The starting design is an antibody Fv set against arsenate reductase, with loops from both VH and VL resting on the target's loops and helices. All structures here are computed models, and all binding outcomes are predictions drawn from them, with nothing measured.

Target sequence: MDLTLWHNPRCSKSREAGKLLADRGVAHAIRLYLKEPPSAEEVMGLANRIGRPVSEIVRTKEKAYRALGLAAADDAALAMAISETPVLLERPILDDGRRAVIGRPPEDILTLN

Starting design: VH: QVQLQESGPGLVKPSETLSLTCTVSGFSLSNSLLHWVRQAPGKGLEWLGVIIGLRNTKYNTPFTSRLTISVDTSKNQFSLKLSSVTAADTAVYYCARTRTTYLPHWGQGTLVTVSS VL: EIVLTQSPDFQSVTPKEKVTITCRASQSDDIDIHWYQQKPDQSPKLLIKHDSTLESGIPSRFSGSGSGTDFTLTINSLEAEDAATYYCQQSDKYPVTFGQGTKLEIK

Predicted structure:
Amino acid sequence: MDLTLWHNPRCSKSREAGKLLADRGVAHAIRLYLKEPPSAEEVMGLANRIGRPVSEIVRTKEKAYRALGLAAADDAALAMAISETPVLLERPILDDGRRAVIGRPPEDILTLN
Amino acid sequence: QVQLQESGPGLVKPSETLSLTCTVSGFSLSNSLLHWVRQAPGKGLEWLGVIIGLRNTKYNTPFTSRLTISVDTSKNQFSLKLSSVTAADTAVYYCARTRTTYLPHWGQGTLVTVSS
Amino acid sequence: EIVLTQSPDFQSVTPKEKVTITCRASQSDDIDIHWYQQKPDQSPKLLIKHDSTLESGIPSRFSGSGSGTDFTLTINSLEAEDAATYYCQQSDKYPVTFGQGTKLEIK
């Protein structure tokens, strides 16, 4: 299976997840989602592979979350908001195309084998 | 429905190994973060460690030399072994399961007393 | 290691009062705080996840807030059944840590 790390290089947890994979020799692609934002469909698919609603993969502490009034938003609206404002996406995420896991703490990515 | 139940001896002699088992149902062990937490009488919660996706363990620093957490998928169980116990290891021991940063599912706890 | 320090350690409270419990983290490194209630001889029960999100089945008189290093649990109109010990917890960085606990008793 092809692994993708959804990555923000400015995030310490995201860098630690990358280091864990590198230290173990685990091949993976890097998705710099701030430079290449996901579509709303990609966000919905990511939440499904994590097995949690979109509301649990959005960063509620971001200024944009409050500014866009997202507290009452449904999953479809949240997925669109993340696609338009990708800083809202929780990170890091390790994704094998069938399952995904949020790396908080970073070591939790190791549930994917 | 997620269920966890601790079992093991309630009394352990000093210097011996404390061994507990958590029997589980309602979830996949391989997709789980499986924790042990203890609470000495009248004291707060103390995290002991976690096994991550069957293979990777993290132990709290005071226990790194004494603690082993393992999984037996054929029995739907995960276990704790704590070697060289003293009276300070007397506590209620809880198993817990999560897939995230908070712990929504706990066993009922089992008291282990370390006494001669 | 992220140390969580709760305040107060103990509080004797009157029914229907508003109660605030604080949890201070030793680091501000992008952490979420979760809150638990524990009654005597019971396992901990999750109340609040991710600082402020109420767990399903928990009464709305409980709320959480905070960010950075300072977090609070609030009980807006205390009921007798809320007499318990409360713990904050993080697992954004291993080891998982709990606050030392806050015991609430009814006057």

Residues are numbered sequentially along each chain. Aspartates in VL face the target's Arg59, Lys61, Arg91 and Arg104. VL Tyr94 and VH Leu33, Ile52, Asn56 and Lys58 cover the target's stretch from Pro105 to Thr111, while CDR-H3 lies by its Arg52. Each step makes one change to the parent sequence, meaning the best design so far.

Does VL Asp30Leu affect how the antibody binds the target? It seems to: predicted binding weakens greatly, and the change is dropped. In CDR-L1, Asp30 forms salt bridges with target Arg59, Arg91 and Arg104, and its backbone hydrogen-bonds to Lys13 and Arg104. The leucine variant cannot be placed reliably, so its contacts are unknown, but this cluster of arginines probably needs a negative partner.

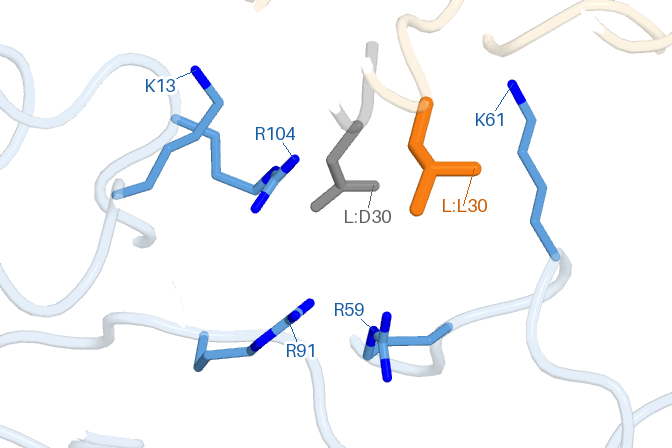
VL Asp30Leu, with the old side chain in gray, the new one in orange, and target Lys13, Arg59, Lys61, Arg91 and Arg104 in blue. Dashes in these pictures mark polar contacts in a single prediction; the text counts only contacts that most of the models share.

What does VH Thr100Arg do to the interaction? It loosens the modelled interaction sharply, so the parent sequence stands. This CDR-H3 threonine lies against target Arg52 and hydrogen-bonds to it. Arginine still touches Arg52 but replaces the bond with a likely repulsion. Other contacts go too, including the salt bridge from VL Lys49 to target Glu56.

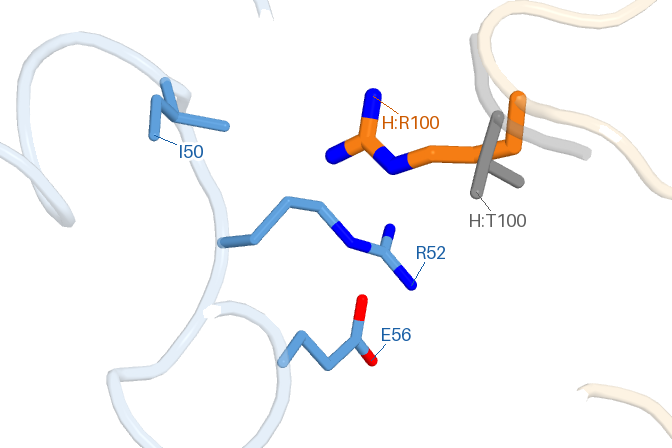
VH Thr100Arg beside target Ile50, Arg52 and Glu56.

Does VL Ile31Tyr raise, lower or preserve binding? It lowers predicted binding, and isoleucine stays. Either residue at this CDR-L1 position hydrogen-bonds to target Lys61 through its backbone. The ring adds no contact, and the contacts leave the decline unexplained.

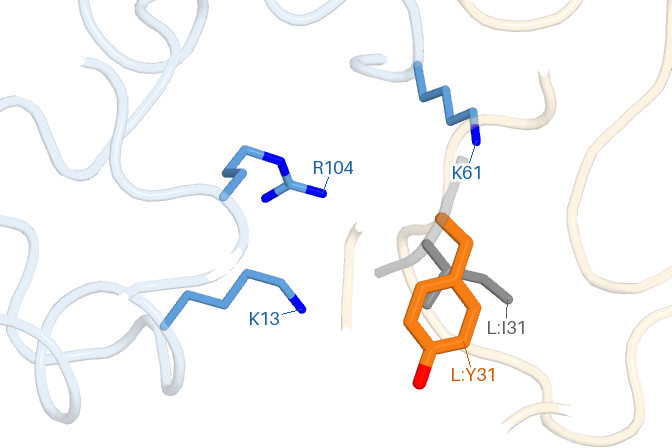
VL Ile31Tyr near target Lys13, Lys61 and Arg104.

Which binds more strongly, VL Tyr94His or the parent sequence? The parent is predicted to, by a wide margin, and is retained. Tyr94 in CDR-L3 rests on target Pro105 and Glu107 and hydrogen-bonds to Asp108. Histidine keeps only the proline contact, which suggests that the position needs the reach of the longer, hydroxyl-tipped side chain.

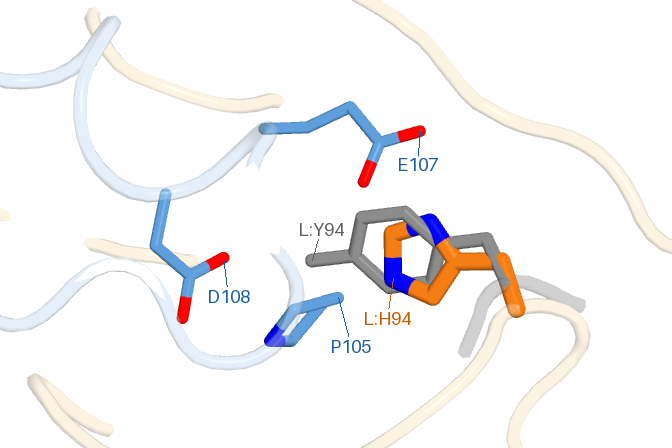
VL Tyr94His against target Pro105, Glu107 and Asp108.

In the model, does VL Asp92Tyr tighten or loosen the complex? Neither to any clear degree, and the change is not kept. This CDR-L3 position gives up a salt bridge with target Arg104 to lean on Lys13 and bond to it through the backbone. Meanwhile VL Asp30 loses its links to target Lys13 and Arg59, and VH Thr101 leaves target Arg104. Gains and losses plausibly cancel.

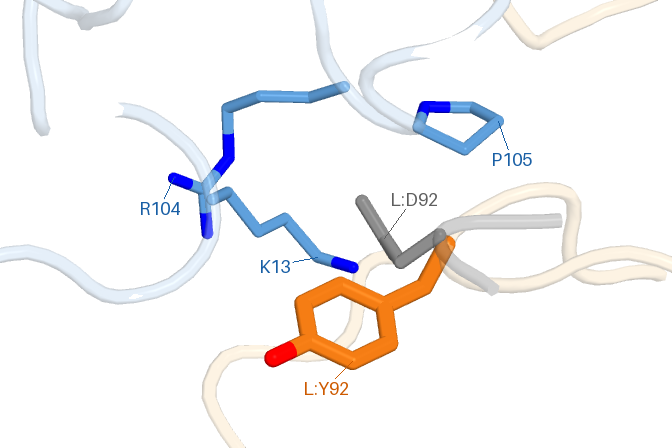
VL Asp92Tyr with target Lys13, Arg104 and Pro105.

If a binder differs from the parent sequence only by VH Arg99Leu, how does its affinity compare? Its predicted affinity is higher, and it becomes the parent. Arginine in this CDR-H3 position hydrogen-bonds to the backbone of target Ile50, whereas leucine only grazes Ile50, Gly51 and Arg52. Nearby, VH Tyr102 settles against target Glu56. Removing a positive charge near the target's Arg52 may be worth more than the lost bond.

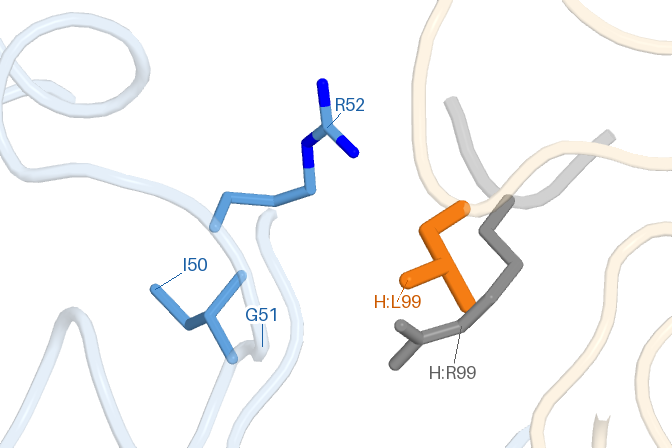
VH Arg99Leu beside target Ile50, Gly51 and Arg52.

Does VH Asn56Trp make a difference to binding? It appears to: computed binding weakens, so asparagine remains. Asn56 in CDR-H2 touches target Leu110, and tryptophan reaches Glu107 as well. However, VH Lys58 loses its packing and salt bridge with that glutamate, so the bulky ring seems to displace a useful charge pair.

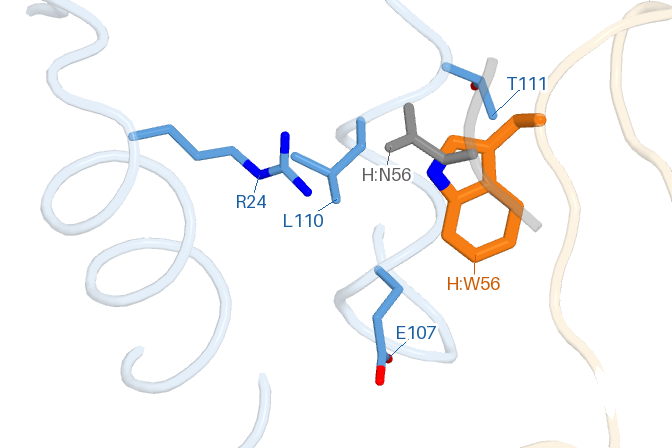
VH Asn56Trp near target Arg24, Glu107, Leu110 and Thr111.

What happens to the interaction with VL Tyr94Val? It is predicted to loosen greatly, and tyrosine is retained. The model finds no dependable arrangement for this variant. A short, branched side chain presumably cannot span target Pro105 and Glu107, and it has no hydroxyl for Asp108, in line with the histidine result.

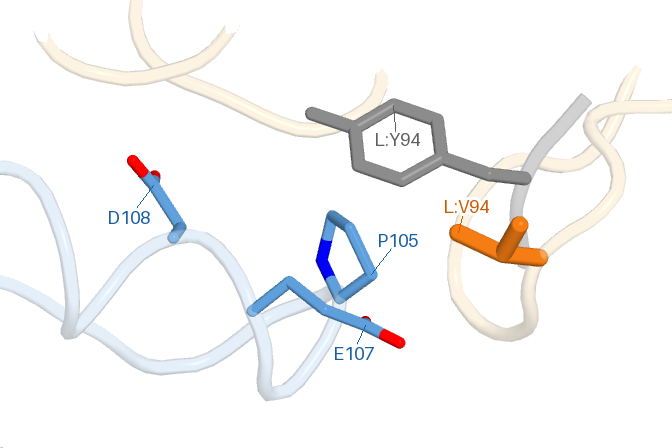
VL Tyr94Val with target Pro105, Glu107 and Asp108.

Is binding raised, lowered or preserved by VH Ser32Gly? It is preserved in the prediction, and the parent sequence stays. Serine and glycine alike only brush target Thr111 from CDR-H1, so this side chain seems to contribute little. VH Thr100 gains a contact with target Arg52, to no evident benefit.

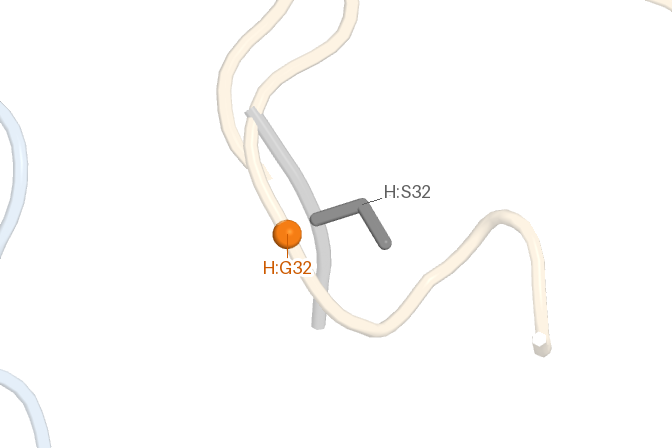
VH Ser32Gly, with no target residue close enough to be drawn.

How does VL Ser91Ala rank against the parent sequence? Their predicted binding looks equivalent, and serine stays. Both residues sit in CDR-L3 at the fringe of target Arg104 and Pro105, where the hydroxyl appears dispensable. A salt bridge that VL Asp32 makes with target Arg104 in the parent disappears without apparent cost.

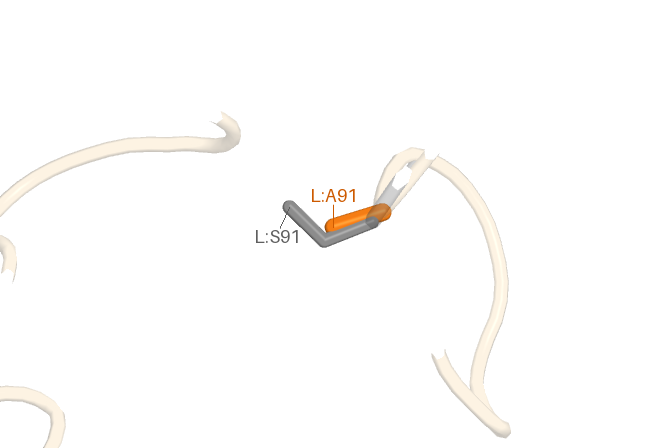
VL Ser91Ala, with no target residue near enough to appear.

Does VH Leu33Asn tighten or loosen the modelled complex? It loosens it, and the change is set aside. Leucine in CDR-H1 presses against target Asp108, while asparagine hydrogen-bonds to it. Among the losses elsewhere, VH Ile52 comes off target Leu110 and VH Asn31 stops resting on target Arg99. The new polar bond apparently fails to repay the lost packing.

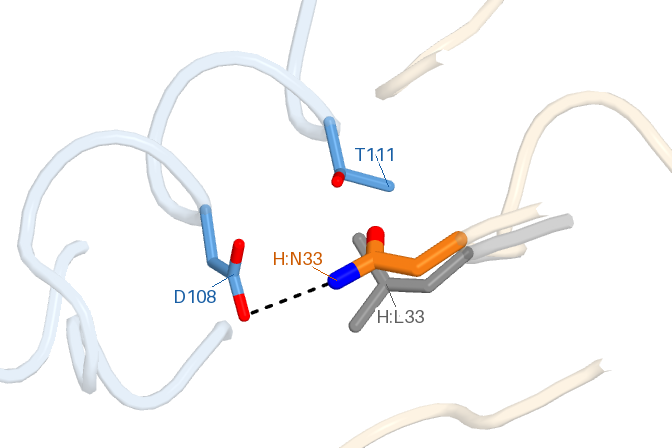
VH Leu33Asn beside target Asp108 and Thr111.

If VH Leu99Tyr is the only difference from the parent sequence, what affinity is expected? Lower predicted affinity, so leucine is kept. Leucine skims target Ile50, Gly51 and Arg52, but tyrosine skims only Arg52, and the bridge from VL Asp32 to target Arg104 is lost. Being uncharged is evidently not enough here, and the smaller aliphatic side chain may fit more easily.

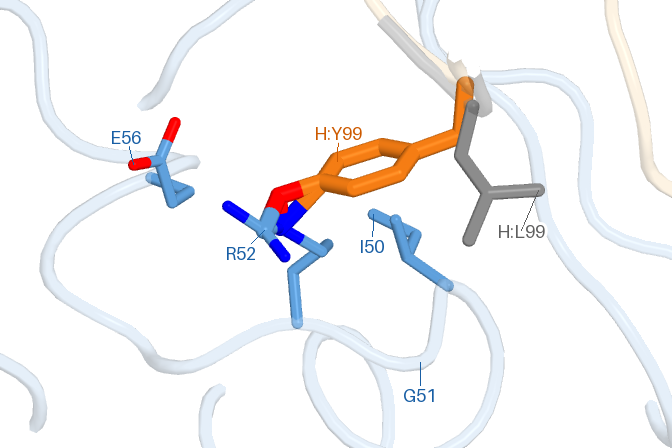
VH Leu99Tyr near target Ile50, Gly51, Arg52 and Glu56.

Does VH Ile52His alter binding? It seems to: predicted binding weakens, and the parent sequence stands. From CDR-H2, isoleucine spreads across target Glu107, Asp108, Leu110 and Thr111. Histidine holds only Thr111, adding a hydrogen bond there, while VH Asn56 and Lys58 lose their packing on the same helix. Contacts appear elsewhere, but broad nonpolar coverage of the helix seems to matter more.

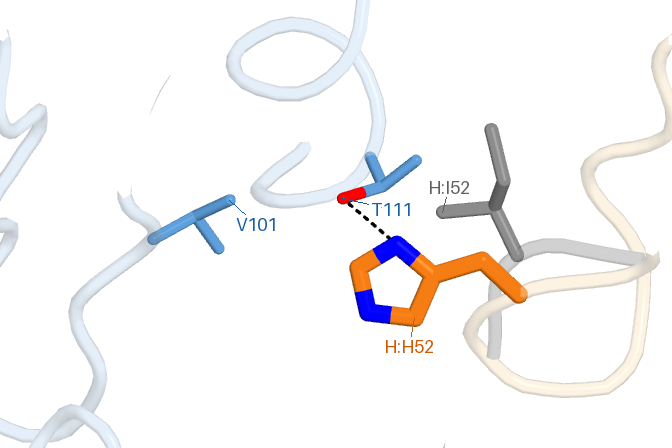
VH Ile52His near target Val101 and Thr111, with the old binder laid onto the new pose.

What does VL Asp32Tyr do to the interaction? It tightens the predicted interaction and is carried forward. The CDR-L1 aspartate forms salt bridges with target Lys61 and Arg104, and tyrosine lies against both instead. VL Asp92 gains packing on target Arg104, though VL Asp30 loses its bridge to target Arg59. Lysine and arginine have long hydrocarbon stems, and covering them with a ring may be worth more here than pairing their charges.

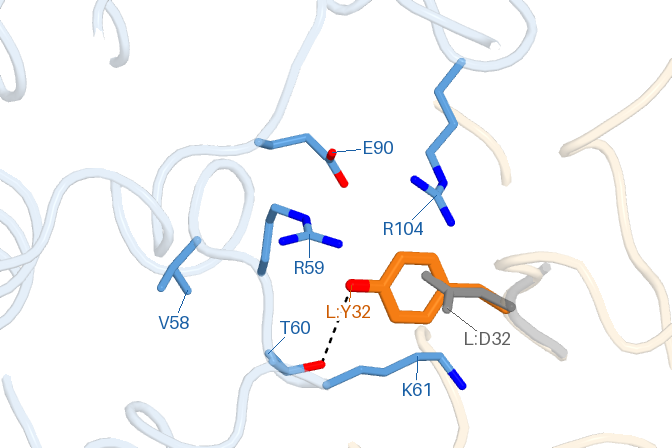
VL Asp32Tyr among target Arg59, Thr60, Lys61, Glu90 and Arg104.

Does VH Thr98Lys raise, lower or preserve binding? It raises predicted binding and joins the parent sequence. Threonine at this CDR-H3 position has no lasting contact with the target. Lysine forms a salt bridge with target Asp108 and a hydrogen bond to the backbone of Arg104, probably because it has both the length and the charge to reach them. VH Thr100 also gains contacts with target Glu56 and Ile102.

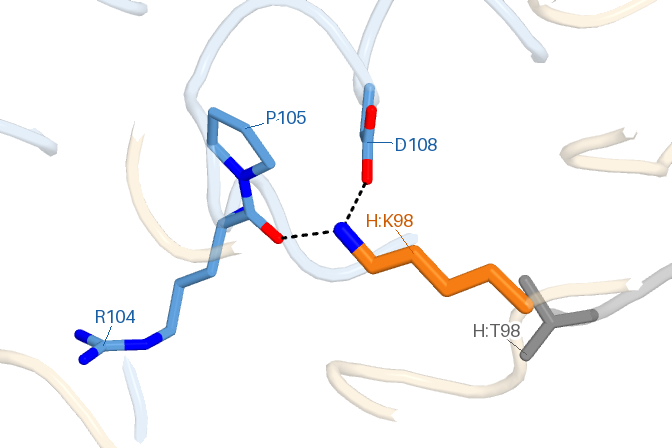
VH Thr98Lys with target Arg104, Pro105 and Asp108.

Which is the stronger binder, VH Thr101Gln or the parent sequence? Neither, as they look equivalent in the model, and threonine stays. Both residues rest on target Arg104 from CDR-H3. VL Tyr32 loses a hydrogen bond to target Glu90 and its packing on Arg104, and VL Asp30 loses its backbone bond to target Lys13. The contacts do not show why these losses cost so little.

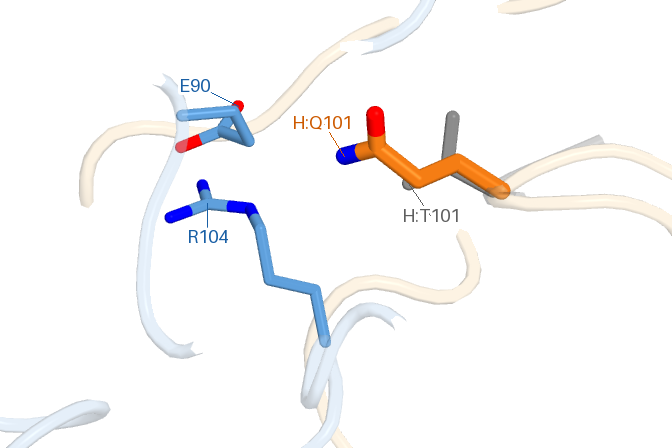
VH Thr101Gln beside target Glu90 and Arg104.

Made in the current parent sequence, does VH Thr100Arg tighten or loosen the complex? Neither: modelled binding is about the same, and the change is not adopted. Threonine now lies on target Glu56 and Ile102 and hydrogen-bonds to Glu56. Arginine touches both and bonds to the Glu56 backbone, although it nears target Arg104 and some contacts elsewhere lapse. Unlike in the earlier step, it does not crowd target Arg52, which may explain the tolerance. The two parents differ at three positions, so no single change can take the credit.

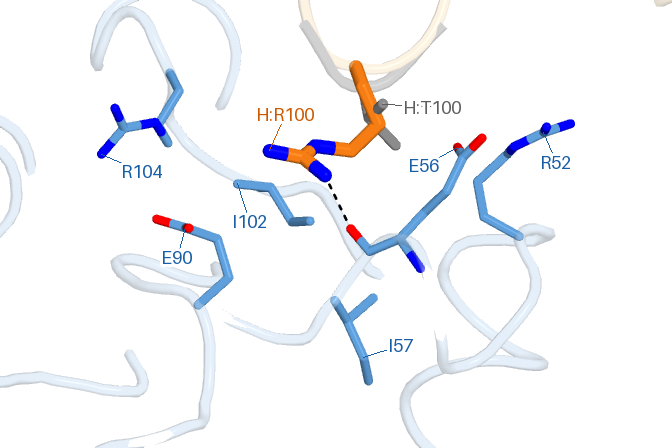
VH Thr100Arg among target Arg52, Glu56, Ile57, Glu90, Ile102 and Arg104.

The best design of the series carries VH Arg99Leu, VL Asp32Tyr and VH Thr98Lys, and it is predicted to bind far better than the starting design.

Final design: VH: QVQLQESGPGLVKPSETLSLTCTVSGFSLSNSLLHWVRQAPGKGLEWLGVIIGLRNTKYNTPFTSRLTISVDTSKNQFSLKLSSVTAADTAVYYCARKLTTYLPHWGQGTLVTVSS VL: EIVLTQSPDFQSVTPKEKVTITCRASQSDDIYIHWYQQKPDQSPKLLIKHDSTLESGIPSRFSGSGSGTDFTLTINSLEAEDAATYYCQQSDKYPVTFGQGTKLEIK

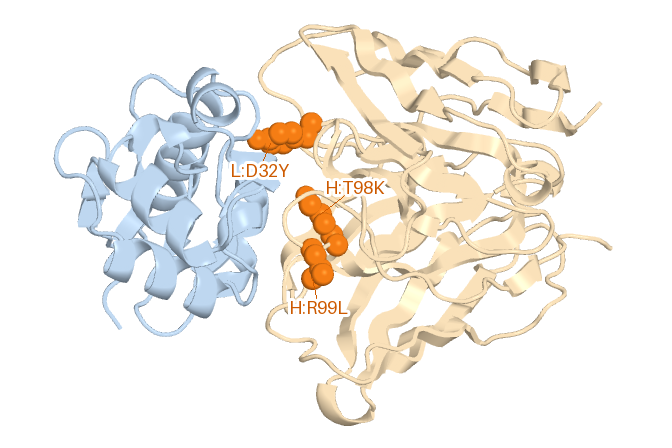
The whole final complex, with the target in pale blue, the binder in pale orange and the side chains that differ from the start as orange spheres.

Against the target's basic loops, the predictions favor an acid at VL 30 to pair with Arg91 and Arg104, and a tyrosine at VL 32 to cover Lys61 and Arg104. Along the target's Pro105 to Thr111, they favor tyrosine at VL 94, aliphatic side chains at VH 33 and VH 52, and lysines at VH 58 and VH 98 to meet Glu107 and Asp108. Beside target Arg52, leucine is the preferred residue of those tried at VH 99. VH 32, VH 101, VL 91 and VL 92 each tolerate the one substitution tested.

The predictions argue against stripping the charge from VL 30, shortening VL 94, trading the packing at VH 33 or VH 52 for a hydrogen bond, and placing large rings at VL 31, VH 56 or VH 99. They also disfavor a CDR-H3 arginine that sits close to target Arg52, a risk that at VH 100 depends on the rest of the design.